# Changes to a minibinder against the Trichuris glycine cleavage system H protein

The target is the glycine cleavage system H protein from Trichuris.

Target sequence: MEKACTCPFRAKRLYTDKHEWVLINGQEGTVGISDYAQEALGELVYVQLPEVGTSLKQFAESCVVESVKAASDVYSPVSGTVTEVNNSLEETPSLVNKSCLDNGSTLLAKGWLYKLKLSEPSELEKLLDETKYERLVEKLRADE

Starting binder sequence: SQIILRTLKPILRPLRKEMRGIGQPIDEAEKALRREAKKAEAEGKPPGESPAAIALQERLRPLYRELEKVLAIFMTVRAIYWRAKRAQ

Co-folded model of the target and the binder:
């Protein structure tokens, strides 16, 4: 029986239907891949991150992630300019997989891919909230 | 050093490709094994005992051993590469 995360000051998290998430805090977006995506890929062995200063458009390719069984493009959930990348992933890509196992207190410190400054906040309307994303995953798991 | 970086960088990608060549068949066989387990459950039988399931397990065993070897090499090369890169 797993305990649910009960942090009262949770920043807004939104999802794409390709299993990326963005955590919104003011003008900043932090981008990662969902637990469903990291489970489907398995343990990562390589990540290619964007360069700081890169301008990204919503749904454009931003990263590549690779496991022993698959490689996948990561698409940016929102438009913006990359302000920070998680350099720890270049040496230790499996931190992406491990961040989804932490009980919320260290989740974002280890497993995120990059941060950006949002250029078009209205794009958030195109993204899925947690409830809609959970329904998407439930449908996908039922067909597995 | 520059010698380490120039020597090791070109072999990291081929090692990842080799791991994927082993990992893709493992993934497919594991999916097939899960389908056999569902089939056994629907028939009221224990999982893992059908001839198909036994054959998949026999296929998987050498693949796991080979992946372990290549993964160990890859992780070692990557660690050496990044240690040298941080020193610059």
């Amino acid at each position: 029986m797993e305990k649910a995360c009960t942090c009262p000051f949770r920043a807004k998290r939104l999802y794409t239907d390709k299993h990326e998430w963005v955590l919104i805090n003011g003008q900043e977006g932090t981008v990662g891949i969902s637990d469903y995506a990291q489970e489907a890929l398995g343990e990562l062995v390589y990540v290619q991150l964007p360069e700081v200063g890169t301008s990204l458009k919503q749904f454009a390719e931003s990263c590549v992630v690779e496991s022993v069984k698959a490689a996948s493009d990561v698409y940016s959930p929102v438009s913006g300019t990359v302000t920070e990348v998680n350099n720890s992933l270049e040496e230790t890509p499996s931190l992406v997989n491990k961040s989804c196992l932490d009980n919320g207190s260290t989740l974002l410190a280890k497993g995120w891919l990059y941060k950006l400054k949002l250029s078009e906040p209205s794009e958030l309307e195109k993204l899925l909230d947690e409830t809609k994303y959970e329904r998407l995953v439930e449908k996908l798991r039922a067909d597995e | 050093s520059q010698i380490i970086l120039r020597t090791l960088k070109p072999i990291l990608r081929p090692l990842r490709k080799e791991m994927r060549g082993i990992g893709q068949p493992i993934d497919e066989a594991e999916k097939a094994l899960r389908r056999e387990a569902k089939k056994a459950e629907a028939e009221g039988k224990p999982p893992g005992e059908s001839p198909a399931a036994i054959a998949l397990q026999e296929r998987l065993r050498p693949l796991y051993r080979e992946l372990e070897k290549v993964l160990a090499i890859f992780m070692t090369v990557r660690a050496i590469y990044w240690r040298a890169k941080r020193a610059q």

Every structure and binding outcome here comes from prediction, and none has been measured.

## 1. R78A

In the binder's second helix, R78 hydrogen-bonds to the backbone of target V45 and rests against target P93. Changing it to alanine is predicted to weaken binding sharply, and no reliable complex emerges. A methyl group can neither span that distance nor donate a hydrogen bond, which probably explains the loss.

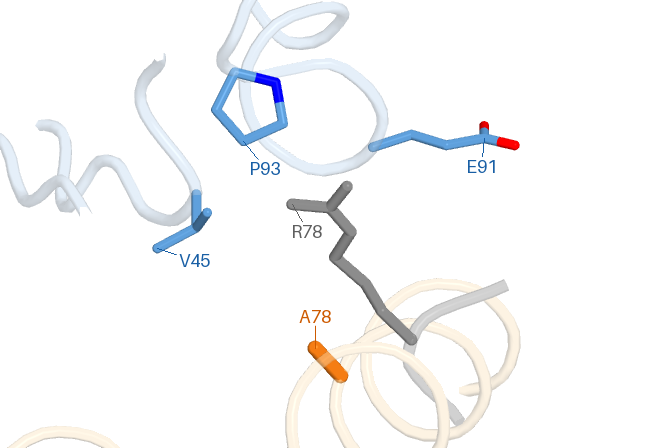
R78A near target V45, E91 and P93, with the old side chain in gray, the new one in orange and target residues in blue. Dashes in these pictures mark polar contacts in a single prediction; the text follows the consensus of the predictions, so the two can differ.

## 2. R16Q, K38R, R78M

On the first helix, R16 lies against target Y46 and forms a salt bridge with target E66, while K38 hydrogen-bonds to the backbone of target E144. R78 holds target V45 and P93.

Predicted affinity falls steeply, and the binder's placement becomes uncertain. Glutamine lacks the charge for a salt bridge and methionine has no side-chain donor, but the effects of the three changes cannot be separated.

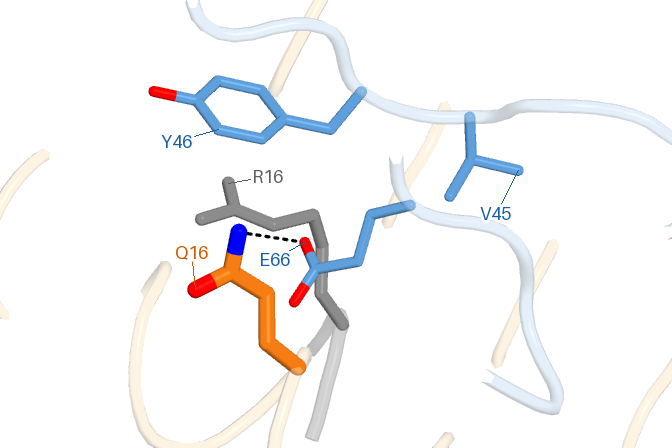
R16Q with target V45, Y46 and E66.

## 3. R16Y, G23R, R78K

This mutant again replaces the arginines that engage target Y46 and E66 (R16) and target V45 and P93 (R78). It also changes first-helix G23, which only grazes target V68 and K69.

The combination is predicted to impair binding severely, leaving no dependable pose. Tyrosine gives up the charge facing E66, and an arginine at 23 could crowd or repel K69. Keeping a positive charge at 78 does not rescue this set.

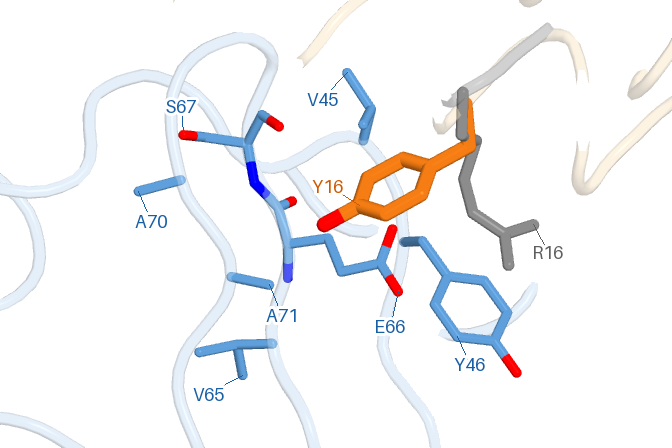
R16Y, laid onto the earlier design's pose, with target V45, Y46, V65, E66, S67, A70 and A71.

## 4. R16K

Here R16, the partner of target Y46 and E66, alone becomes lysine. Predicted affinity drops by a wide margin.

K16 keeps the salt bridge to E66 but leaves Y46, which binder R78 now touches. Binder M19 loses target V45, and binder K38 and W82 lose their hydrogen bonds to the target backbone. Charge alone seems insufficient: arginine's flat guanidinium group may be what lets one residue serve both an aromatic ring and a carboxylate.

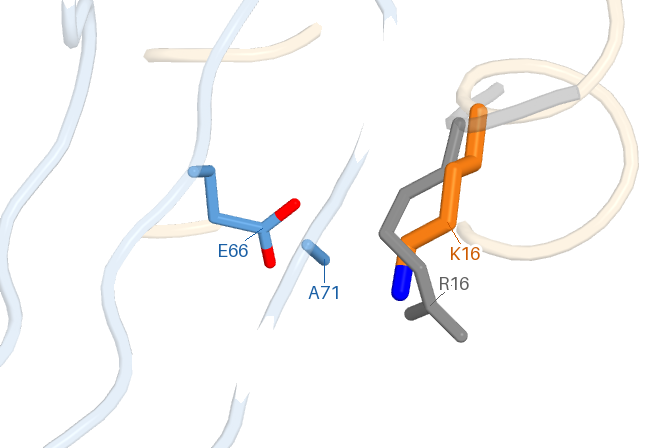
R16K with target E66 and A71, the old binder laid onto the new pose.

## 5. F74W

F74, on the second helix, sits against target V45. Tryptophan in its place is predicted to weaken binding.

W74 still touches V45 and adds a hydrogen bond to its backbone, while binder Q24 comes into contact with target K69. These gains do not explain the result, though the larger ring may fit the site less comfortably.

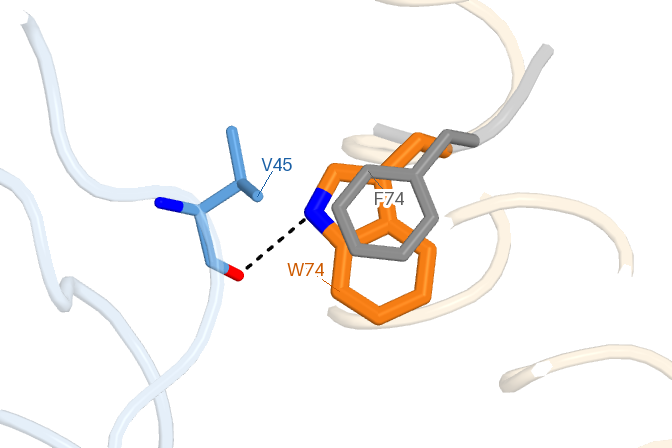
F74W beside target V45.

## 6. R20W

First-helix R20 forms a salt bridge with target E66, lies along target K69 and A70, and hydrogen-bonds to the A70 backbone. Its own backbone pairs with that of target V68.

With tryptophan here, predicted affinity falls heavily and no convincing complex forms. A rigid, neutral ring is probably a poor substitute for a flexible cation that can follow the target's loop and reach E66.

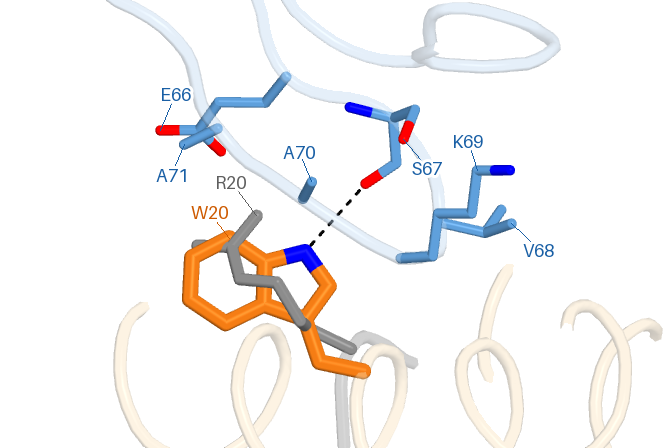
R20W with the target stretch from E66 to A71.

## 7. L67R

Binder L67, in the second helix, makes a hydrophobic contact with target V68. The change to arginine is predicted to impair binding greatly.

R67 finds no lasting partner. Binder M19 also lets go of V68, and binder K38 loses its bond to target E144. A charged group likely disrupts the nonpolar patch that L67 and M19 form around the valine.

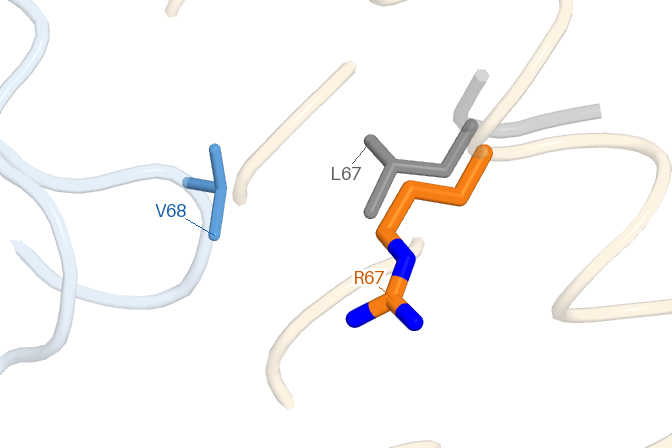
L67R near target V68.

## 8. L71F, R78L, R86W

All three changes lie on the second helix. L71 brushes target V45 and V68, R78 contacts target V45 and P93, and R86 forms a salt bridge with target E91.

Predicted affinity is far lower, with no trustworthy placement of the binder. Trading two polar anchors for hydrophobic groups is a plausible cause, although crowding by F71 could contribute.

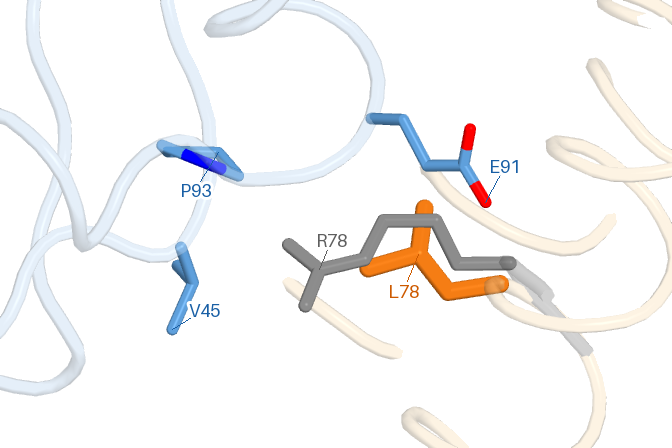
R78L, laid onto the earlier design's pose, with target V45, E91 and P93.

## 9. F74L

The ring of F74, which covers target V45, is exchanged for leucine. This is predicted to weaken binding substantially.

L74 hardly reaches V45, and binder K38 loses its hydrogen bond to target E144. Taken with F74W, the result suggests a size preference, with leucine too small and tryptophan perhaps too bulky.

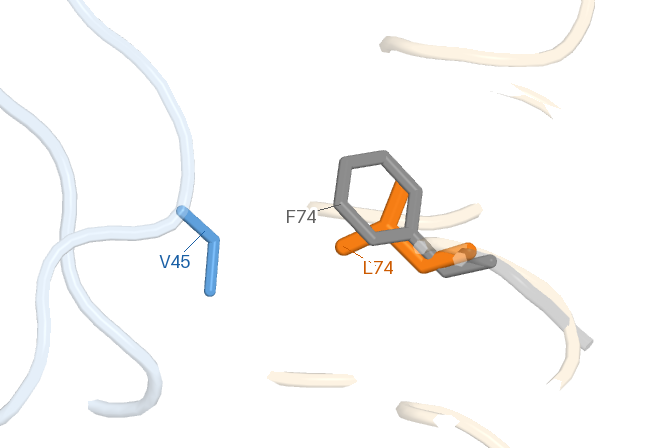
F74L beside target V45.

## 10. D27N, L67I, R78Q

First-helix D27 lies against target K69 and forms a salt bridge with it. L67 touches target V68, and R78 engages target V45 and P93. With all three changed, predicted affinity falls.

N27 stays against K69, but the salt bridge passes to binder E30. I67 keeps V68. Q78 hydrogen-bonds to the backbone of target E90 and E91 instead of V45, and binder R20 loses its salt bridge with target E66. Substitute polar contacts may preserve the complex without matching the originals, but no single change can be blamed.

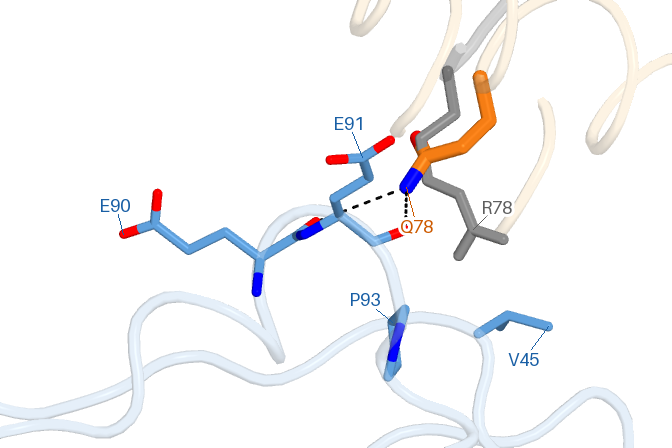
R78Q with target V45, E90, E91 and P93.

## 11. I3L, P14A, A84L

I3 and P14 are in the first helix and A84 is in the second, and none has a persistent contact with the target. Together the changes are predicted to strengthen binding, and this mutant becomes the working design.

The new residues also stay clear of the target, and binder M19 loses target V45, so the contacts do not explain the gain. Replacing a proline with alanine could steady the helix that carries R16 and R20, but that change is not tested alone.

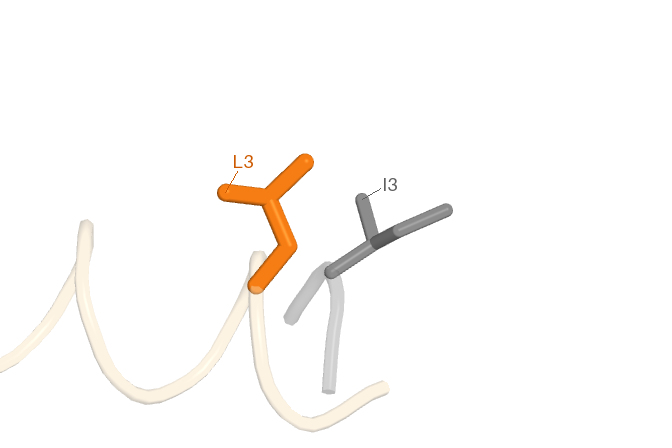
I3L, with no target residue close enough to be drawn.

## 12. Y64K

Second-helix Y64 has no regular partner on the target. Predicted affinity rises when it becomes lysine, so Y64K joins I3L, P14A and A84L in the working design.

K64 makes no lasting contact either. The effect is presumably indirect, perhaps through lysine's good helix propensity or a longer-range attraction to acidic target residues.

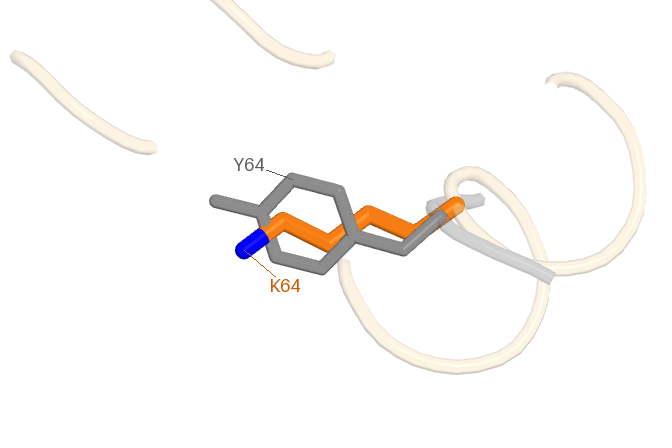
Y64K, with no target residue near enough to show.

## 13. R16M, G23W, R78T

In the working design, R16 lies against target V45 and Y46 and pairs with target E66. G23 skims target V68 and K69, and R78 hydrogen-bonds to the V45 backbone.

The mutant is predicted to weaken binding drastically, and its pose is unresolved. Methionine cannot form the salt bridge, threonine is probably too short to reach V45, and tryptophan may collide with the loop. Any of these could be responsible.

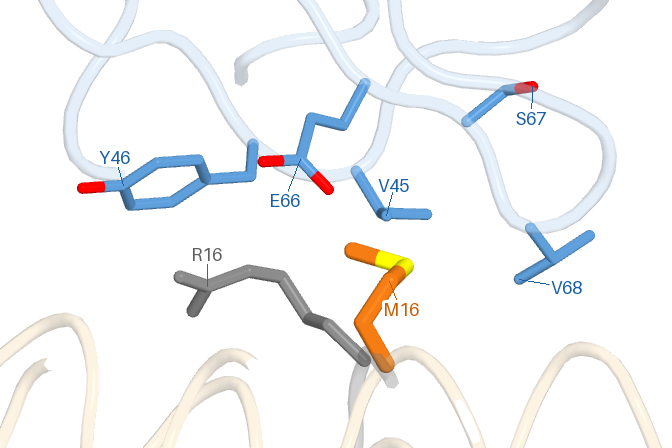
R16M with target V45, Y46, E66, S67 and V68.

## 14. R16M, L71E, R78H

Alongside R16, which contacts target V45, Y46 and E66, and R78, which bonds to the V45 backbone, this mutant changes L71 at the fringe of target V68.

A large fall in predicted affinity follows, without a credible binding mode. Both arginines are gone, and glutamate brings a charge close to a nonpolar valine, so several penalties may add up.

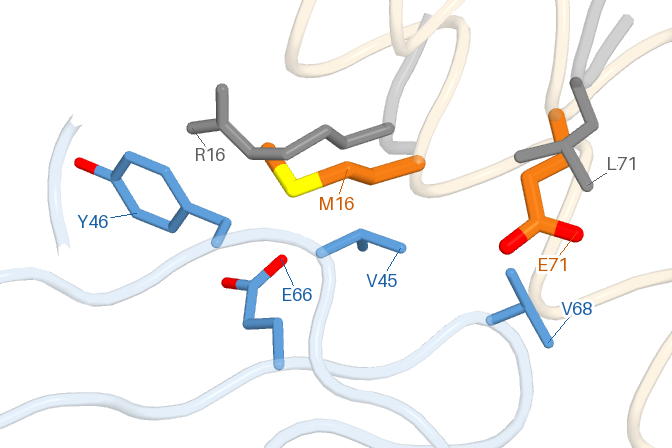
R16M and L71E with target V45, Y46, E66 and V68.

## 15. R20Y

R20 now runs along target K69, A70 and A71, retaining its salt bridge with target E66 and its backbone bond to target V68. Tyrosine here is predicted to impair binding.

Y20 still lies against K69 and A70, but the links to E66, V68 and A71 disappear, and binder R16 loses target V45. The smaller ring seems better tolerated than tryptophan, yet neither supplies arginine's charge and flexibility.

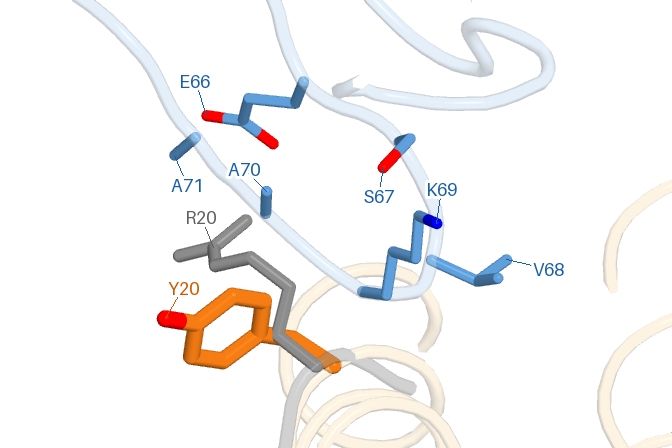
R20Y with target residues E66 through A71.

## 16. R16M, R20K, F74L

R16 and R20 both pair with target E66, with R16 also touching target V45 and Y46, and R20 following target V68 to A71. F74 covers V45.

Predicted affinity plunges, and the binder has no well-defined position. F74L was already costly alone, as was a different replacement of R16, so this mutant says little about lysine at 20.

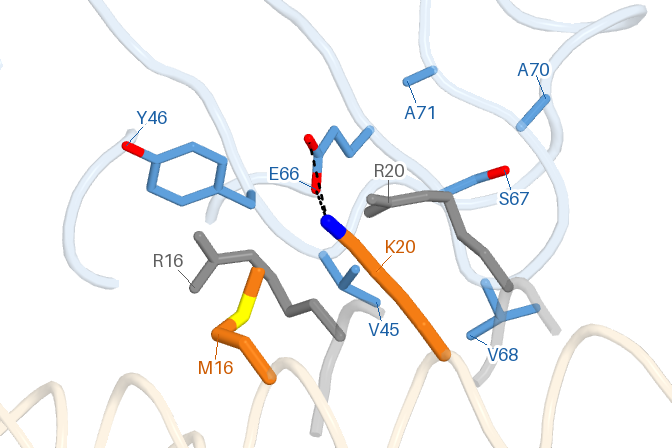
R20K and R16M with target V45, Y46, E66, S67, V68, A70 and A71.

## 17. A32G

A32 is a first-helix residue with no sustained target contact. Glycine leaves predicted affinity essentially unchanged, and the working design keeps alanine.

G32 is likewise out of contact. Glycine usually destabilizes helices, but any such cost appears too small to matter here.

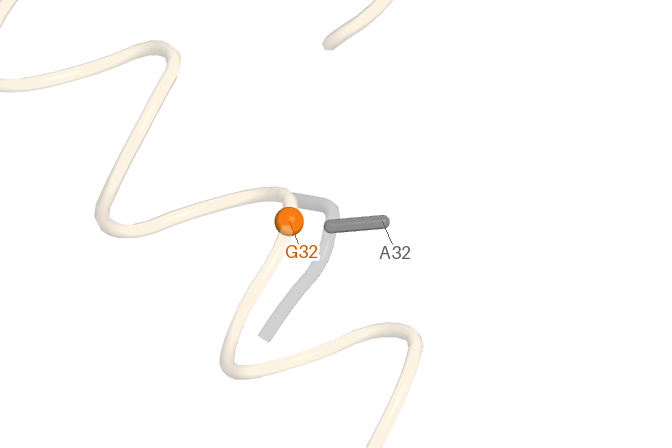
A32G, with no target residue within drawing range.

## 18. G23A, L67M, R86E

G23 lies at the edge of target V68 and K69, L67 presses against V68, and R86 pairs with target E91. These changes are predicted to impair binding strongly, and no secure pose is found.

Charge reversal at 86 would turn attraction to E91 into repulsion, making it a likely contributor. The added methyl at 23 or altered shape at 67 could also matter.

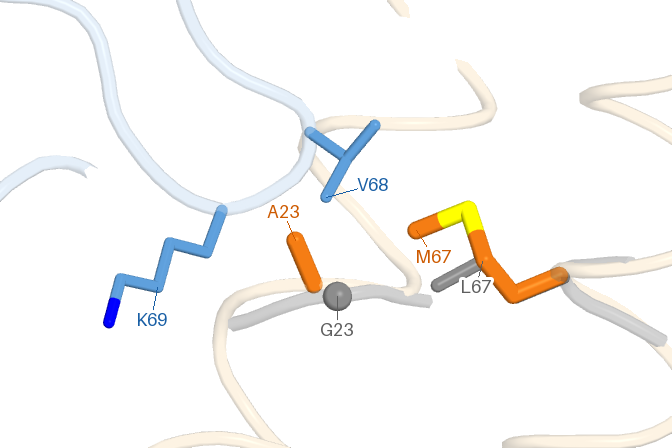
G23A and L67M, laid onto the earlier design's pose, with target V68 and K69.

## The final design and what the target wants

The best design overall is mutant 12, carrying I3L, P14A, Y64K and A84L. Its interface is modelled with confidence, and its predicted affinity exceeds that of the starting binder.

Final sequence: SQLILRTLKPILRALRKEMRGIGQPIDEAEKALRREAKKAEAEGKPPGESPAAIALQERLRPLKRELEKVLAIFMTVRAIYWRLKRAQ

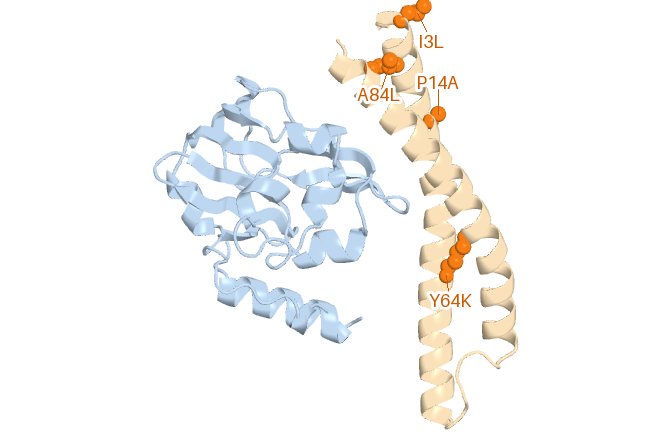
The final complex, with the target in pale blue, the binder in pale orange and side chains that differ from the start as orange spheres.

The predictions favor arginine at binder positions 16 and 20, where both pair with target E66. R16 also covers target V45 and Y46, while R20 follows the target from V68 to A71. Arginine is favored at 78 too, donating a hydrogen bond to the V45 backbone.

The target's exposed valines suit nonpolar partners: phenylalanine at binder 74 for V45, and binder M19 and L67 for V68. Binder D27 complements target K69, and binder W82 and R86 engage target E90 and E91. Support for M19, D27, W82 and R86 rests mainly on modelled contacts, since none is changed alone.

The predictions argue against lysine at 16, aromatic rings at 20, alanine at 78, arginine at 67, and leucine or tryptophan at 74. Every predicted gain comes from keeping the contact residues and changing positions that do not touch the target.